The binder covers one continuous face of the target, a (2Fe-2S) ferredoxin domain-containing protein from bacteria. This face consists of a loop rich in small polar residues, the helix that follows it, and the edge of a nearby strand. It is mostly greasy in the middle, with exposed backbone at one end and acidic side chains at the other.

Target sequence: METSKDVKKIRVVICSGTTCYLMGASELFGLEKALGEPLASRITIEGSPCMNLCKGGEYGKAPFVKVNDTLISTATVHKVIEEIRRQVSL

Starting binder, a 68-residue minibinder: SEDDDDDRRELVRKIARRARPVWRPLNRNDDGDGRFRDIGRRHKRKIRRIIRAVDRGDEDEILDIASD

Modelled complex:
Amino acid sequence: METSKDVKKIRVVICSGTTCYLMGASELFGLEKALGEPLASRITIEGSPCMNLCKGGEYGKAPFVKVNDTLISTATVHKVIEEIRRQVSL
Amino acid sequence: SEDDDDDRRELVRKIARRARPVWRPLNRNDDGDGRFRDIGRRHKRKIRRIIRAVDRGDEDEILDIASD
Repeated sequence: METSKDVKKIRVVICSGTTCYLMGASELFGLEKALGEPLASRITIEGSPCMNLCKGGEYGKAPFVKVNDTLISTATVHKVIEEIRRQVSL
Repeated sequence: SEDDDDDRRELVRKIARRARPVWRPLNRNDDGDGRFRDIGRRHKRKIRRIIRAVDRGDEDEILDIASD
């Protein structure tokens, strides 16, 4: 393989439902700027419509973010960055 | 239940408090990330409707718009 360079990126999925957006998800879409390099190049960010996580409060409260397979409720930029750092160091 | 009514009322209060602060940057139009700007633009119209419902004190309308 001549130049195979597979950088596994951490997938960050931000709930973009209206309630999530109002409760803080609007600020989470600027996460790359808050992270800065080199960590910003280690993630991908995408929005997702309602993830069916708000039902009955079982999974906590909005906003919701998934960092790979880890669900964060009541997500803030700080919480999401801390989880990204945790997963990068695995 | 009575706990459900308290939770609903608390959610309405949080939405009402957040609507204008979230709307203002969208209305001023900044050059944020182009890919995520579409998400903000889609919500701009809904949030303006929420602001109007907040001004009318219509809690049911607030939750109806936010649930869409």

On the target, S16, G17 and T18 form the polar loop end, Y21, L22 and M23 the greasy center, and E27, F29 and E32 the far end of the helix, with I45 on the strand beside F29. The starting binder lays two helices across this face. On helix 1, I15 and V22 pack against L22, V22 also reaches Y21, and the side chain of R18 hydrogen-bonds the backbone of L22. On helix 2, I47 covers Y21 and L22, I39 meets F29, and H43 reaches the S16 loop. F36, in the loop between these helices, packs on F29 and I45. All structures and binding outcomes here are computed from predicted interfaces; none has been measured.

## Variant 1: positions 47, 50 and 66

The mutations are I to L at position 47, I to L at position 50, and A to H at position 66. In the starting binder, I47 packs on the target's Y21 and L22, I50 sits at the edge of T18 and L22, and A66, on helix 3, lies near T18 and T19.

Predicted affinity decreases sharply, and the starting design remains the current lead. The model no longer settles on a reliable placement for the binder, so there are no new contacts to interpret. Leucine is as greasy as isoleucine but branches differently, so shape may matter here, though the bulkier H66 could equally be responsible.

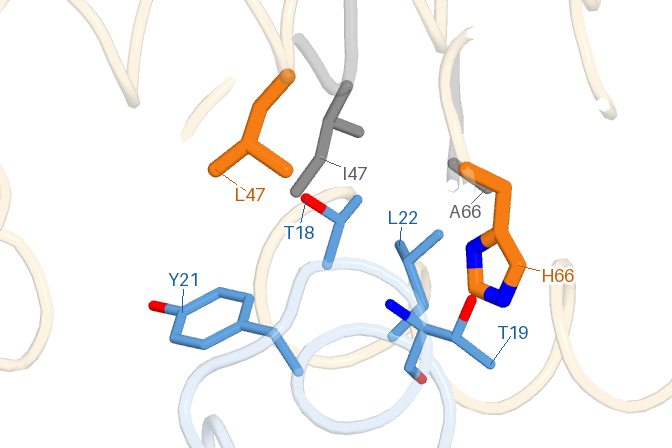
I47L and A66H laid onto the earlier design's pose, near target residues T18, T19, Y21 and L22, with old side chains in gray, new ones in orange and the target in blue. Dashes in these pictures mark polar contacts in a single prediction; the description keeps to bonds found in a majority of the models.

## Variant 2: positions 18, 33 and 36

Here R becomes E at position 18, D becomes S at position 33, and F becomes W at position 36. R18 hydrogen-bonds the backbone of the target's L22, D33 sits uncomfortably near the acidic E32, and F36 packs on F29 and I45.

The combination is predicted to be severely damaging, and the lead does not change. Again no dependable pose emerges. Removing D33's like charge might have been expected to help, so the trouble more likely lies with the other two mutations; E18 reverses the charge of a residue that was holding the target's backbone.

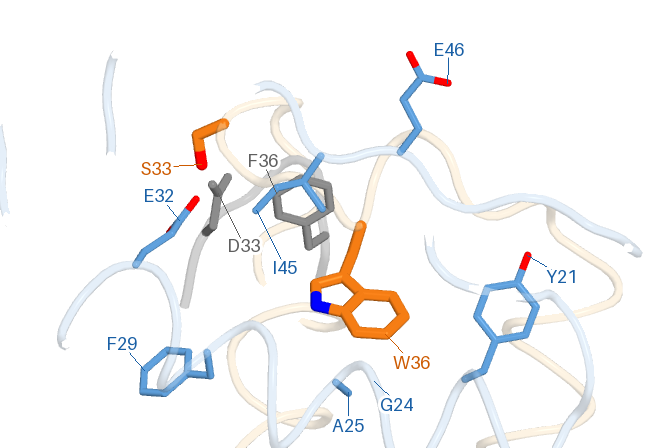
F36W and D33S beside target residues F29, E32 and I45.

## Variant 3: positions 14, 25 and 43

The mutations are K to T at position 14, P to R at position 25, and H to Q at position 43. K14 packs on the target's M23 but lies near the like-charged K61. P25 has no steady contact. H43 hydrogen-bonds the backbone of S16 and packs on T18 and Y21.

Predicted affinity increases, and all three mutations carry forward in a new lead. T14 still packs on M23, now without a positive charge facing K61. R25 forms a salt bridge with E27, and Q43 keeps the S16 bond while adding one to T18. Some greasy contacts by V22, I39 and I47 fade, so the gain probably comes from better-matched polar and charged groups, with no way to divide it among the three.

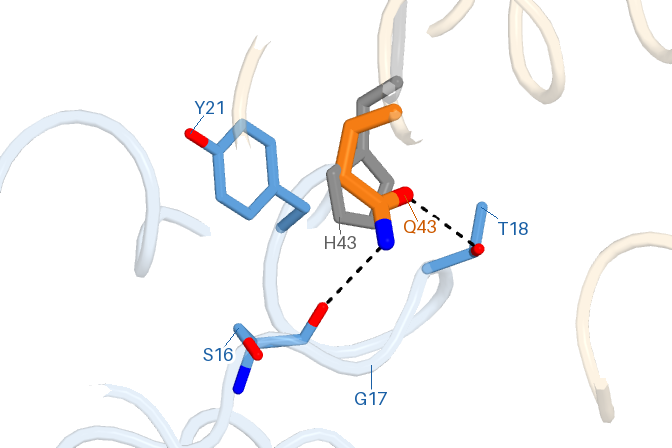
H43Q beside target residues S16, G17, T18 and Y21.

## Variant 4: positions 26, 35 and 36

L becomes M at position 26, R becomes N at position 35, and F becomes Y at position 36. In the current lead, L26 packs on the target's Y21, R35 forms a salt bridge with E32, and F36 packs on F29 and I45.

This variant is predicted to bind less well, so the lead stands. M26 and Y36 keep their predecessors' contacts, while N35 has no steady partner. The simplest inference is that uncharged asparagine cannot replace the salt bridge to E32, although the other two mutations may contribute.

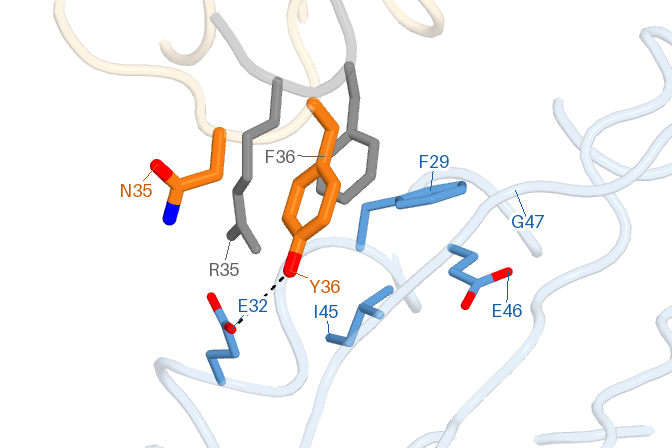
F36Y and R35N beside target residues F29, E32 and I45.

## Variant 5: position 40

A single mutation, G to R at position 40, falls on helix 2, where G40 only skirts the target's Y21.

It is predicted to be advantageous, and R40 joins the lead. The arginine itself comes no closer to Y21 than glycine did, but V22 packs on Y21 again and I39 on F29. Direct contact does not explain the gain. Glycine is flexible and tends to loosen helices, so a steadier helix 2 is a reasonable guess.

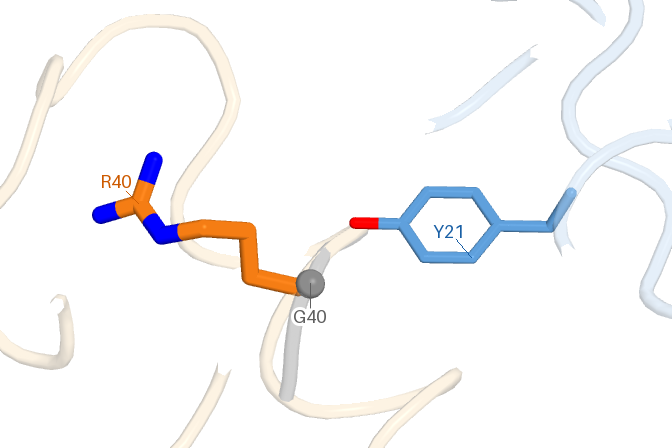
G40R near target residue Y21.

## Variant 6: position 50

Another single mutation places Y where I was at position 50. I50 lies at the margin of the target's T18 and L22.

Predicted affinity decreases, and I50 stays. Y50 finds no steady contact, even though L11 and I15 on helix 1 pick up packing against T19 and M23. Tyrosine's larger ring and polar hydroxyl probably suit this edge less well than a compact greasy side chain.

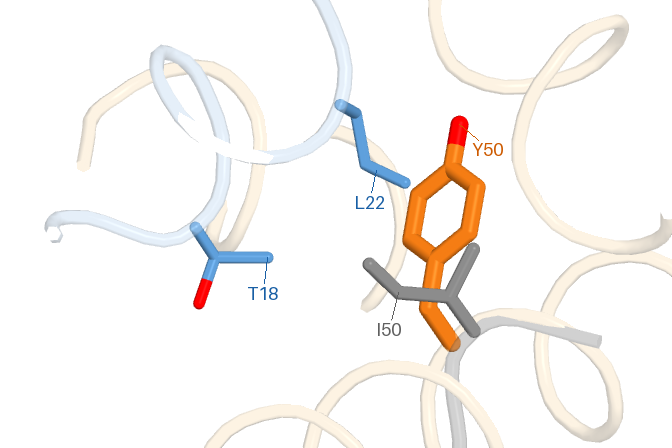
I50Y near target residues T18 and L22.

## Variant 7: positions 18, 26 and 36

The mutations are R to Y at position 18, L to W at position 26, and F to W at position 36. R18 bonds the backbone of the target's L22 and packs on M23, L26 packs on Y21, and F36 on F29 and I45.

The outcome is a large predicted loss, and the lead is unchanged. The binder has no trustworthy placement. Three bulky aromatic rings enter at once, so crowding is a plausible cause, but the variant cannot show which ring matters most.

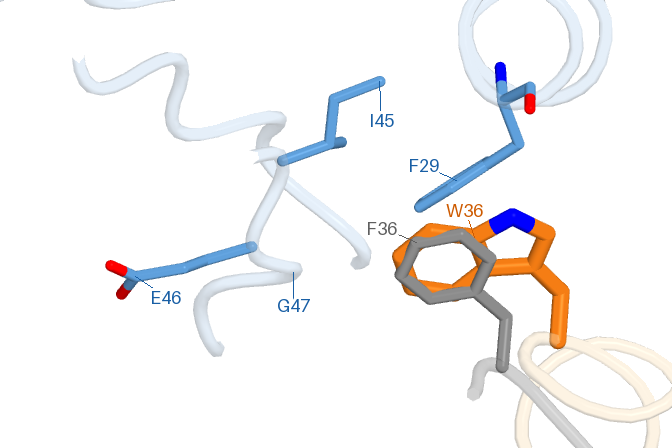
F36W beside target residues F29, I45, E46 and G47.

## Variant 8: positions 15, 42 and 43

I becomes V at position 15, R becomes L at position 42, and Q becomes I at position 43. I15 packs on the target's L22, R42 hovers near S16 and T18, and Q43 bonds both the S16 backbone and T18.

Predicted affinity drops steeply, leaving the lead as it was. V15 still packs on L22, but L42 loses its loose contact and I43 touches only S16 and Y21, with neither hydrogen bond. A greasy side chain cannot satisfy this polar loop, which likely accounts for part of the loss.

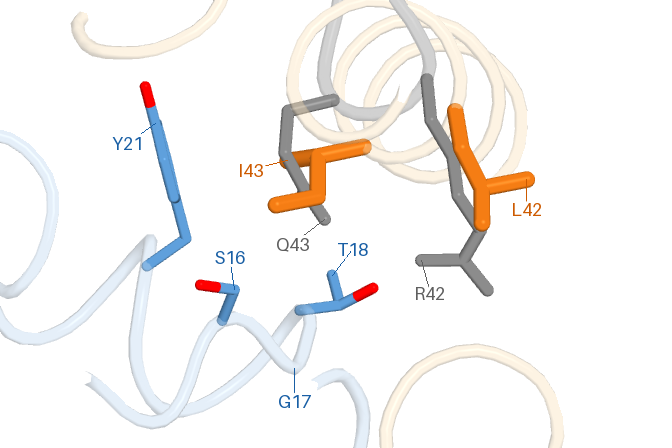
Q43I and R42L beside target residues S16, G17, T18 and Y21.

## Variant 9: positions 26, 36 and 66

The mutations are L to I at position 26, F to V at position 36, and A to S at position 66. L26 packs on the target's Y21 and F36 on F29 and I45, while A66 now hydrogen-bonds T19 through its own backbone.

The set is predicted to be strongly damaging, and none of it is kept. I26 holds Y21, but V36 reaches only F29, and S66 lies close to T18 and T19 without the backbone bonds. R35 also trades its E32 salt bridge for a bond to the I45 backbone. Valine is probably too small to span both F29 and I45, though the other changes cloud the picture.

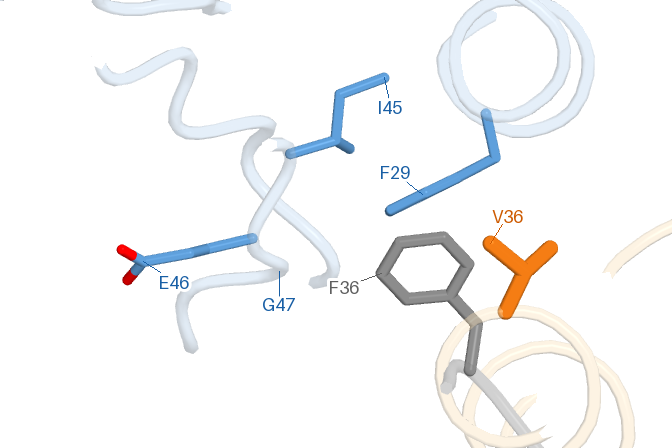
F36V beside target residues F29, I45, E46 and G47.

## Variant 10: positions 18, 42 and 47

Here R gives way to S at position 18, R to F at position 42, and I to Y at position 47. R18 bonds the L22 backbone and packs on M23 of the target, R42 sits near S16 and T18, and I47 packs on L22.

Predicted affinity again falls far below the lead, which is retained. No pose is reliable enough to read contacts from. Short S18 cannot reach as arginine does, a likely contributor alongside the two added rings.

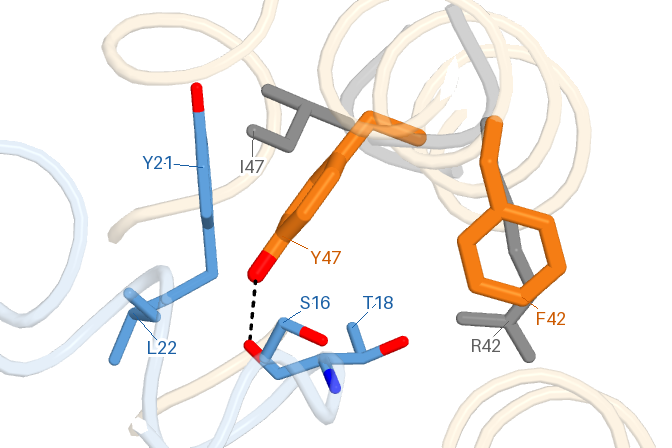
I47Y and R42F beside target residues S16, T18, Y21 and L22.

## Variant 11: position 47

One mutation, I to K at position 47, tests the residue packing on the target's L22.

It is predicted to be highly damaging, and I47 remains. K47 still lies against L22, but the neighboring Q43 loses its bond to T18 and its packing there. The likely reason is that a positive charge is poorly suited to a greasy patch.

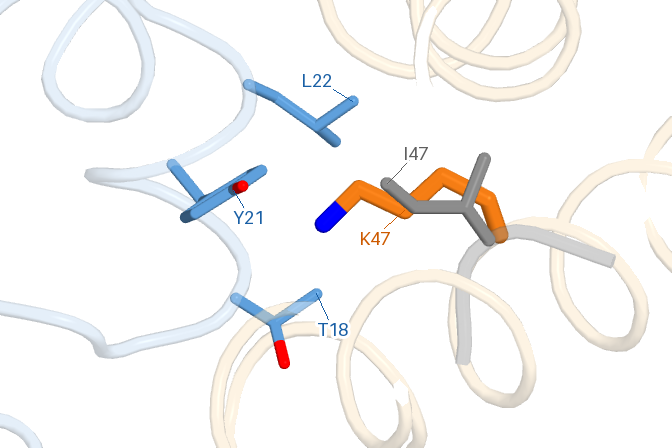
I47K beside target residues T18, Y21 and L22.

## Variant 12: positions 14, 35 and 46

T becomes I at position 14, R becomes A at position 35, and K becomes E at position 46. T14 packs on the target's M23, R35 pairs with E32, and K46 lies near T18.

The variant is predicted to be weaker than the lead, which holds. I14 keeps M23 and E46 stays near T18, but A35 touches nothing steadily. Loss of the charge pairing with E32 is the clearest candidate, though not an isolated one.

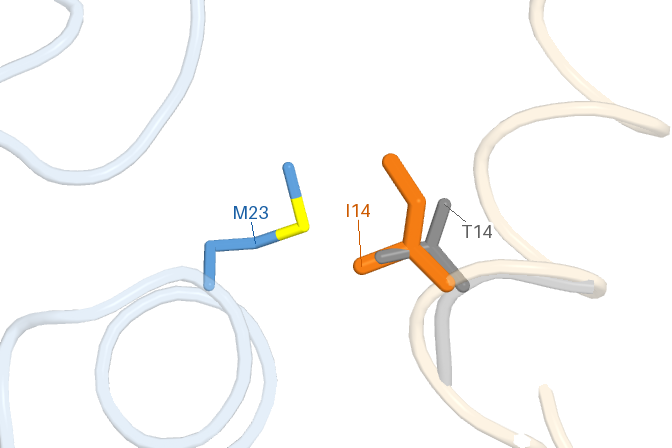
T14I beside target residue M23.

## Variant 13: positions 11, 43 and 65

The mutations are L to M at position 11, Q to H at position 43, and I to V at position 65. L11 skirts the target's T19 and M23, Q43 bonds the S16 backbone and T18, and I65 lies near T18.

Predicted affinity decreases, so Q43 and its companions stay. H43 retains the S16 bond and packs well, but no longer bonds T18; M11 and V65 change little. The missing polar contact may explain the decline.

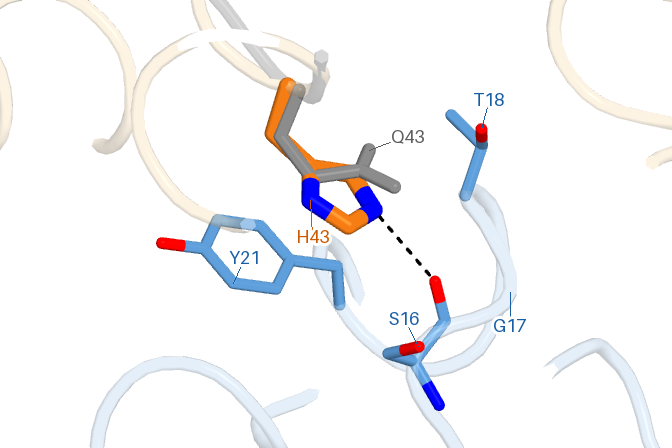
Q43H beside target residues S16, G17, T18 and Y21.

## Variant 14: positions 21, 46 and 67

P becomes I at position 21, K becomes N at position 46, and S becomes A at position 67. P21 has no steady contact, K46 lies near the target's T18, and S67 sits beside T19.

Together they are predicted to be advantageous, and all three enter the lead. N46 hydrogen-bonds T18, A67 stays near T19 and C50, and D68 gains a backbone-to-backbone bond with T18. I15 and L26 lose some packing, so the added polar contacts around T18 probably outweigh it. I21 still touches nothing steadily, and its share is unknown.

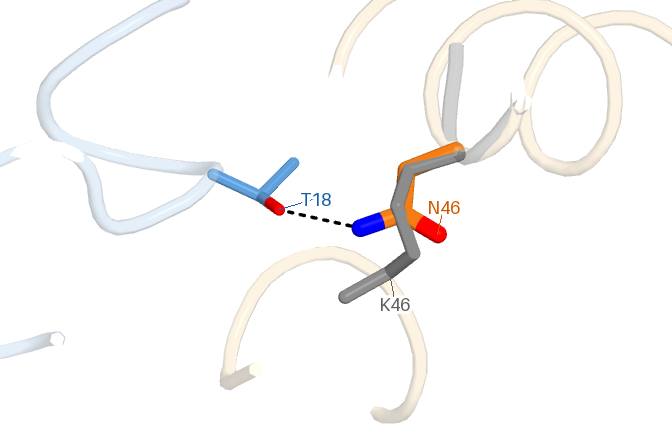
K46N beside target residue T18.

## Variant 15: positions 35, 36 and 66

The mutations are R to K at position 35, F to Y at position 36, and A to Q at position 66. R35 pairs with the target's E32, F36 packs on F29 and I45, and A66 makes backbone bonds to T19.

Predicted affinity decreases, and the lead survives intact. Yet K35 keeps the salt bridge, Y36 keeps its packing, and Q66 even adds a bond to T19. Only D68's bond to T18 disappears, so the contacts offer no firm explanation.

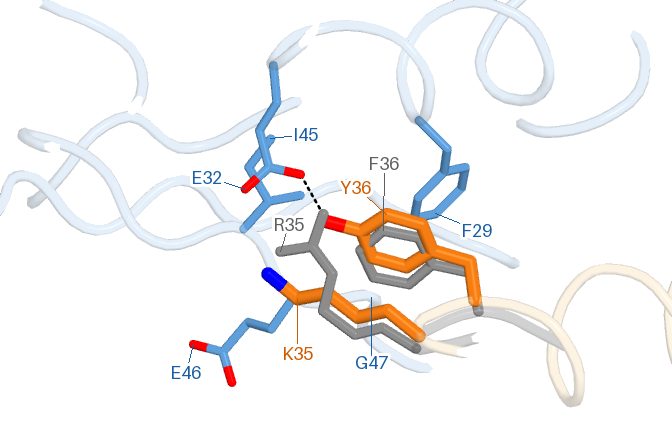
F36Y and R35K beside target residues F29, E32 and I45.

## Variant 16: positions 43, 50 and 67

Q becomes E at position 43, I becomes G at position 50, and A becomes N at position 67. Q43 bonds the S16 backbone and T18 of the target, I50 edges T18 and L22, and A67 lies near T19 and C50.

The predicted loss is large, and the lead is kept. E43 still bonds T18 but not the S16 backbone, G50 has no steady contact, and N67 shifts toward K55. Packing by T14, V22 and I39 also weakens. Glycine's missing side chain plausibly leaves a gap, but the negative charge at position 43 may matter as much.

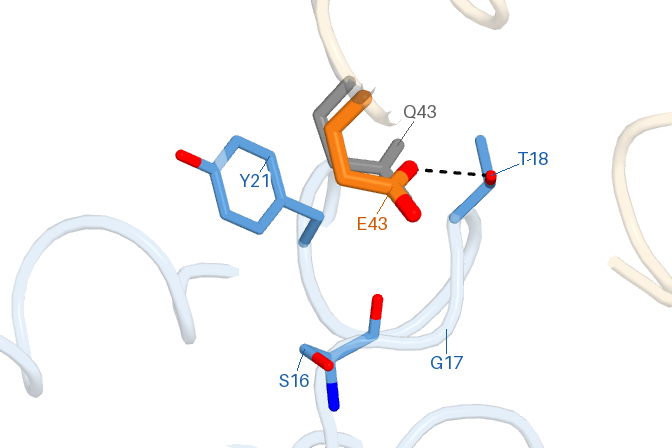
Q43E beside target residues S16, G17, T18 and Y21.

## What this target wants from a binder

The best design overall is the fourteenth variant, which carries T14, I21, R25, R40, Q43, N46 and A67 and is predicted to bind far better than the starting binder.

Final binder: SEDDDDDRRELVRTIARRARIVWRRLNRNDDGDGRFRDIRRRQKRNIRRIIRAVDRGDEDEILDIAAD

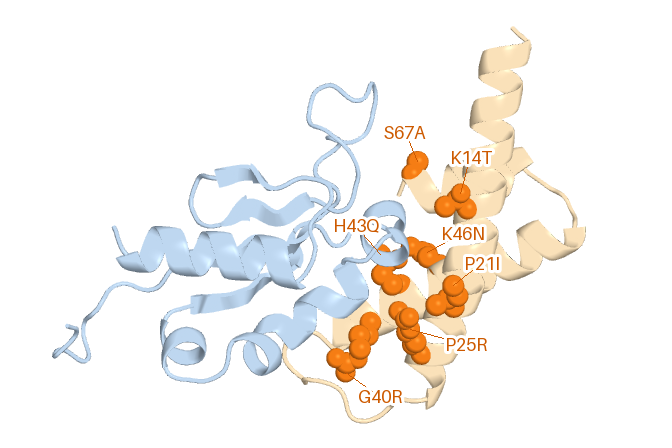
The whole final complex, with the target in pale blue, the binder in pale orange, and side chains that differ from the start shown as orange spheres.

The predictions favor a greasy center flanked by specific polar and charged contacts. Over Y21 and L22, position 47 wants isoleucine: lysine alone is sharply damaging, and leucine and tyrosine appear only in failed combinations. Position 50 favors isoleucine over tyrosine, with leucine and glycine less clearly judged. Phenylalanine at position 36 suits F29 and I45; every variant replacing it with tryptophan, tyrosine or valine declines, always alongside other mutations.

At the polar loop, position 43 favors an uncharged side chain that can bond both the S16 backbone and T18. Glutamine does this, while isoleucine, histidine and glutamate each lose at least one bond. Asparagine at position 46 adds another link to T18, and a small alanine at position 66 accompanies the backbone bonds to T19.

Arginine looks valuable at position 18, against the L22 backbone, and at positions 25 and 35, facing E27 and E32. Lysine at position 35 keeps the salt bridge but comes in a weaker combination, so charge alone may not suffice. Arginine at position 40 helps on its own, apparently without direct contact. What to avoid is charge over the greasy center, greasy side chains at the S16 loop, and acidic groups near E32, where D33 remains an untested-in-isolation blemish.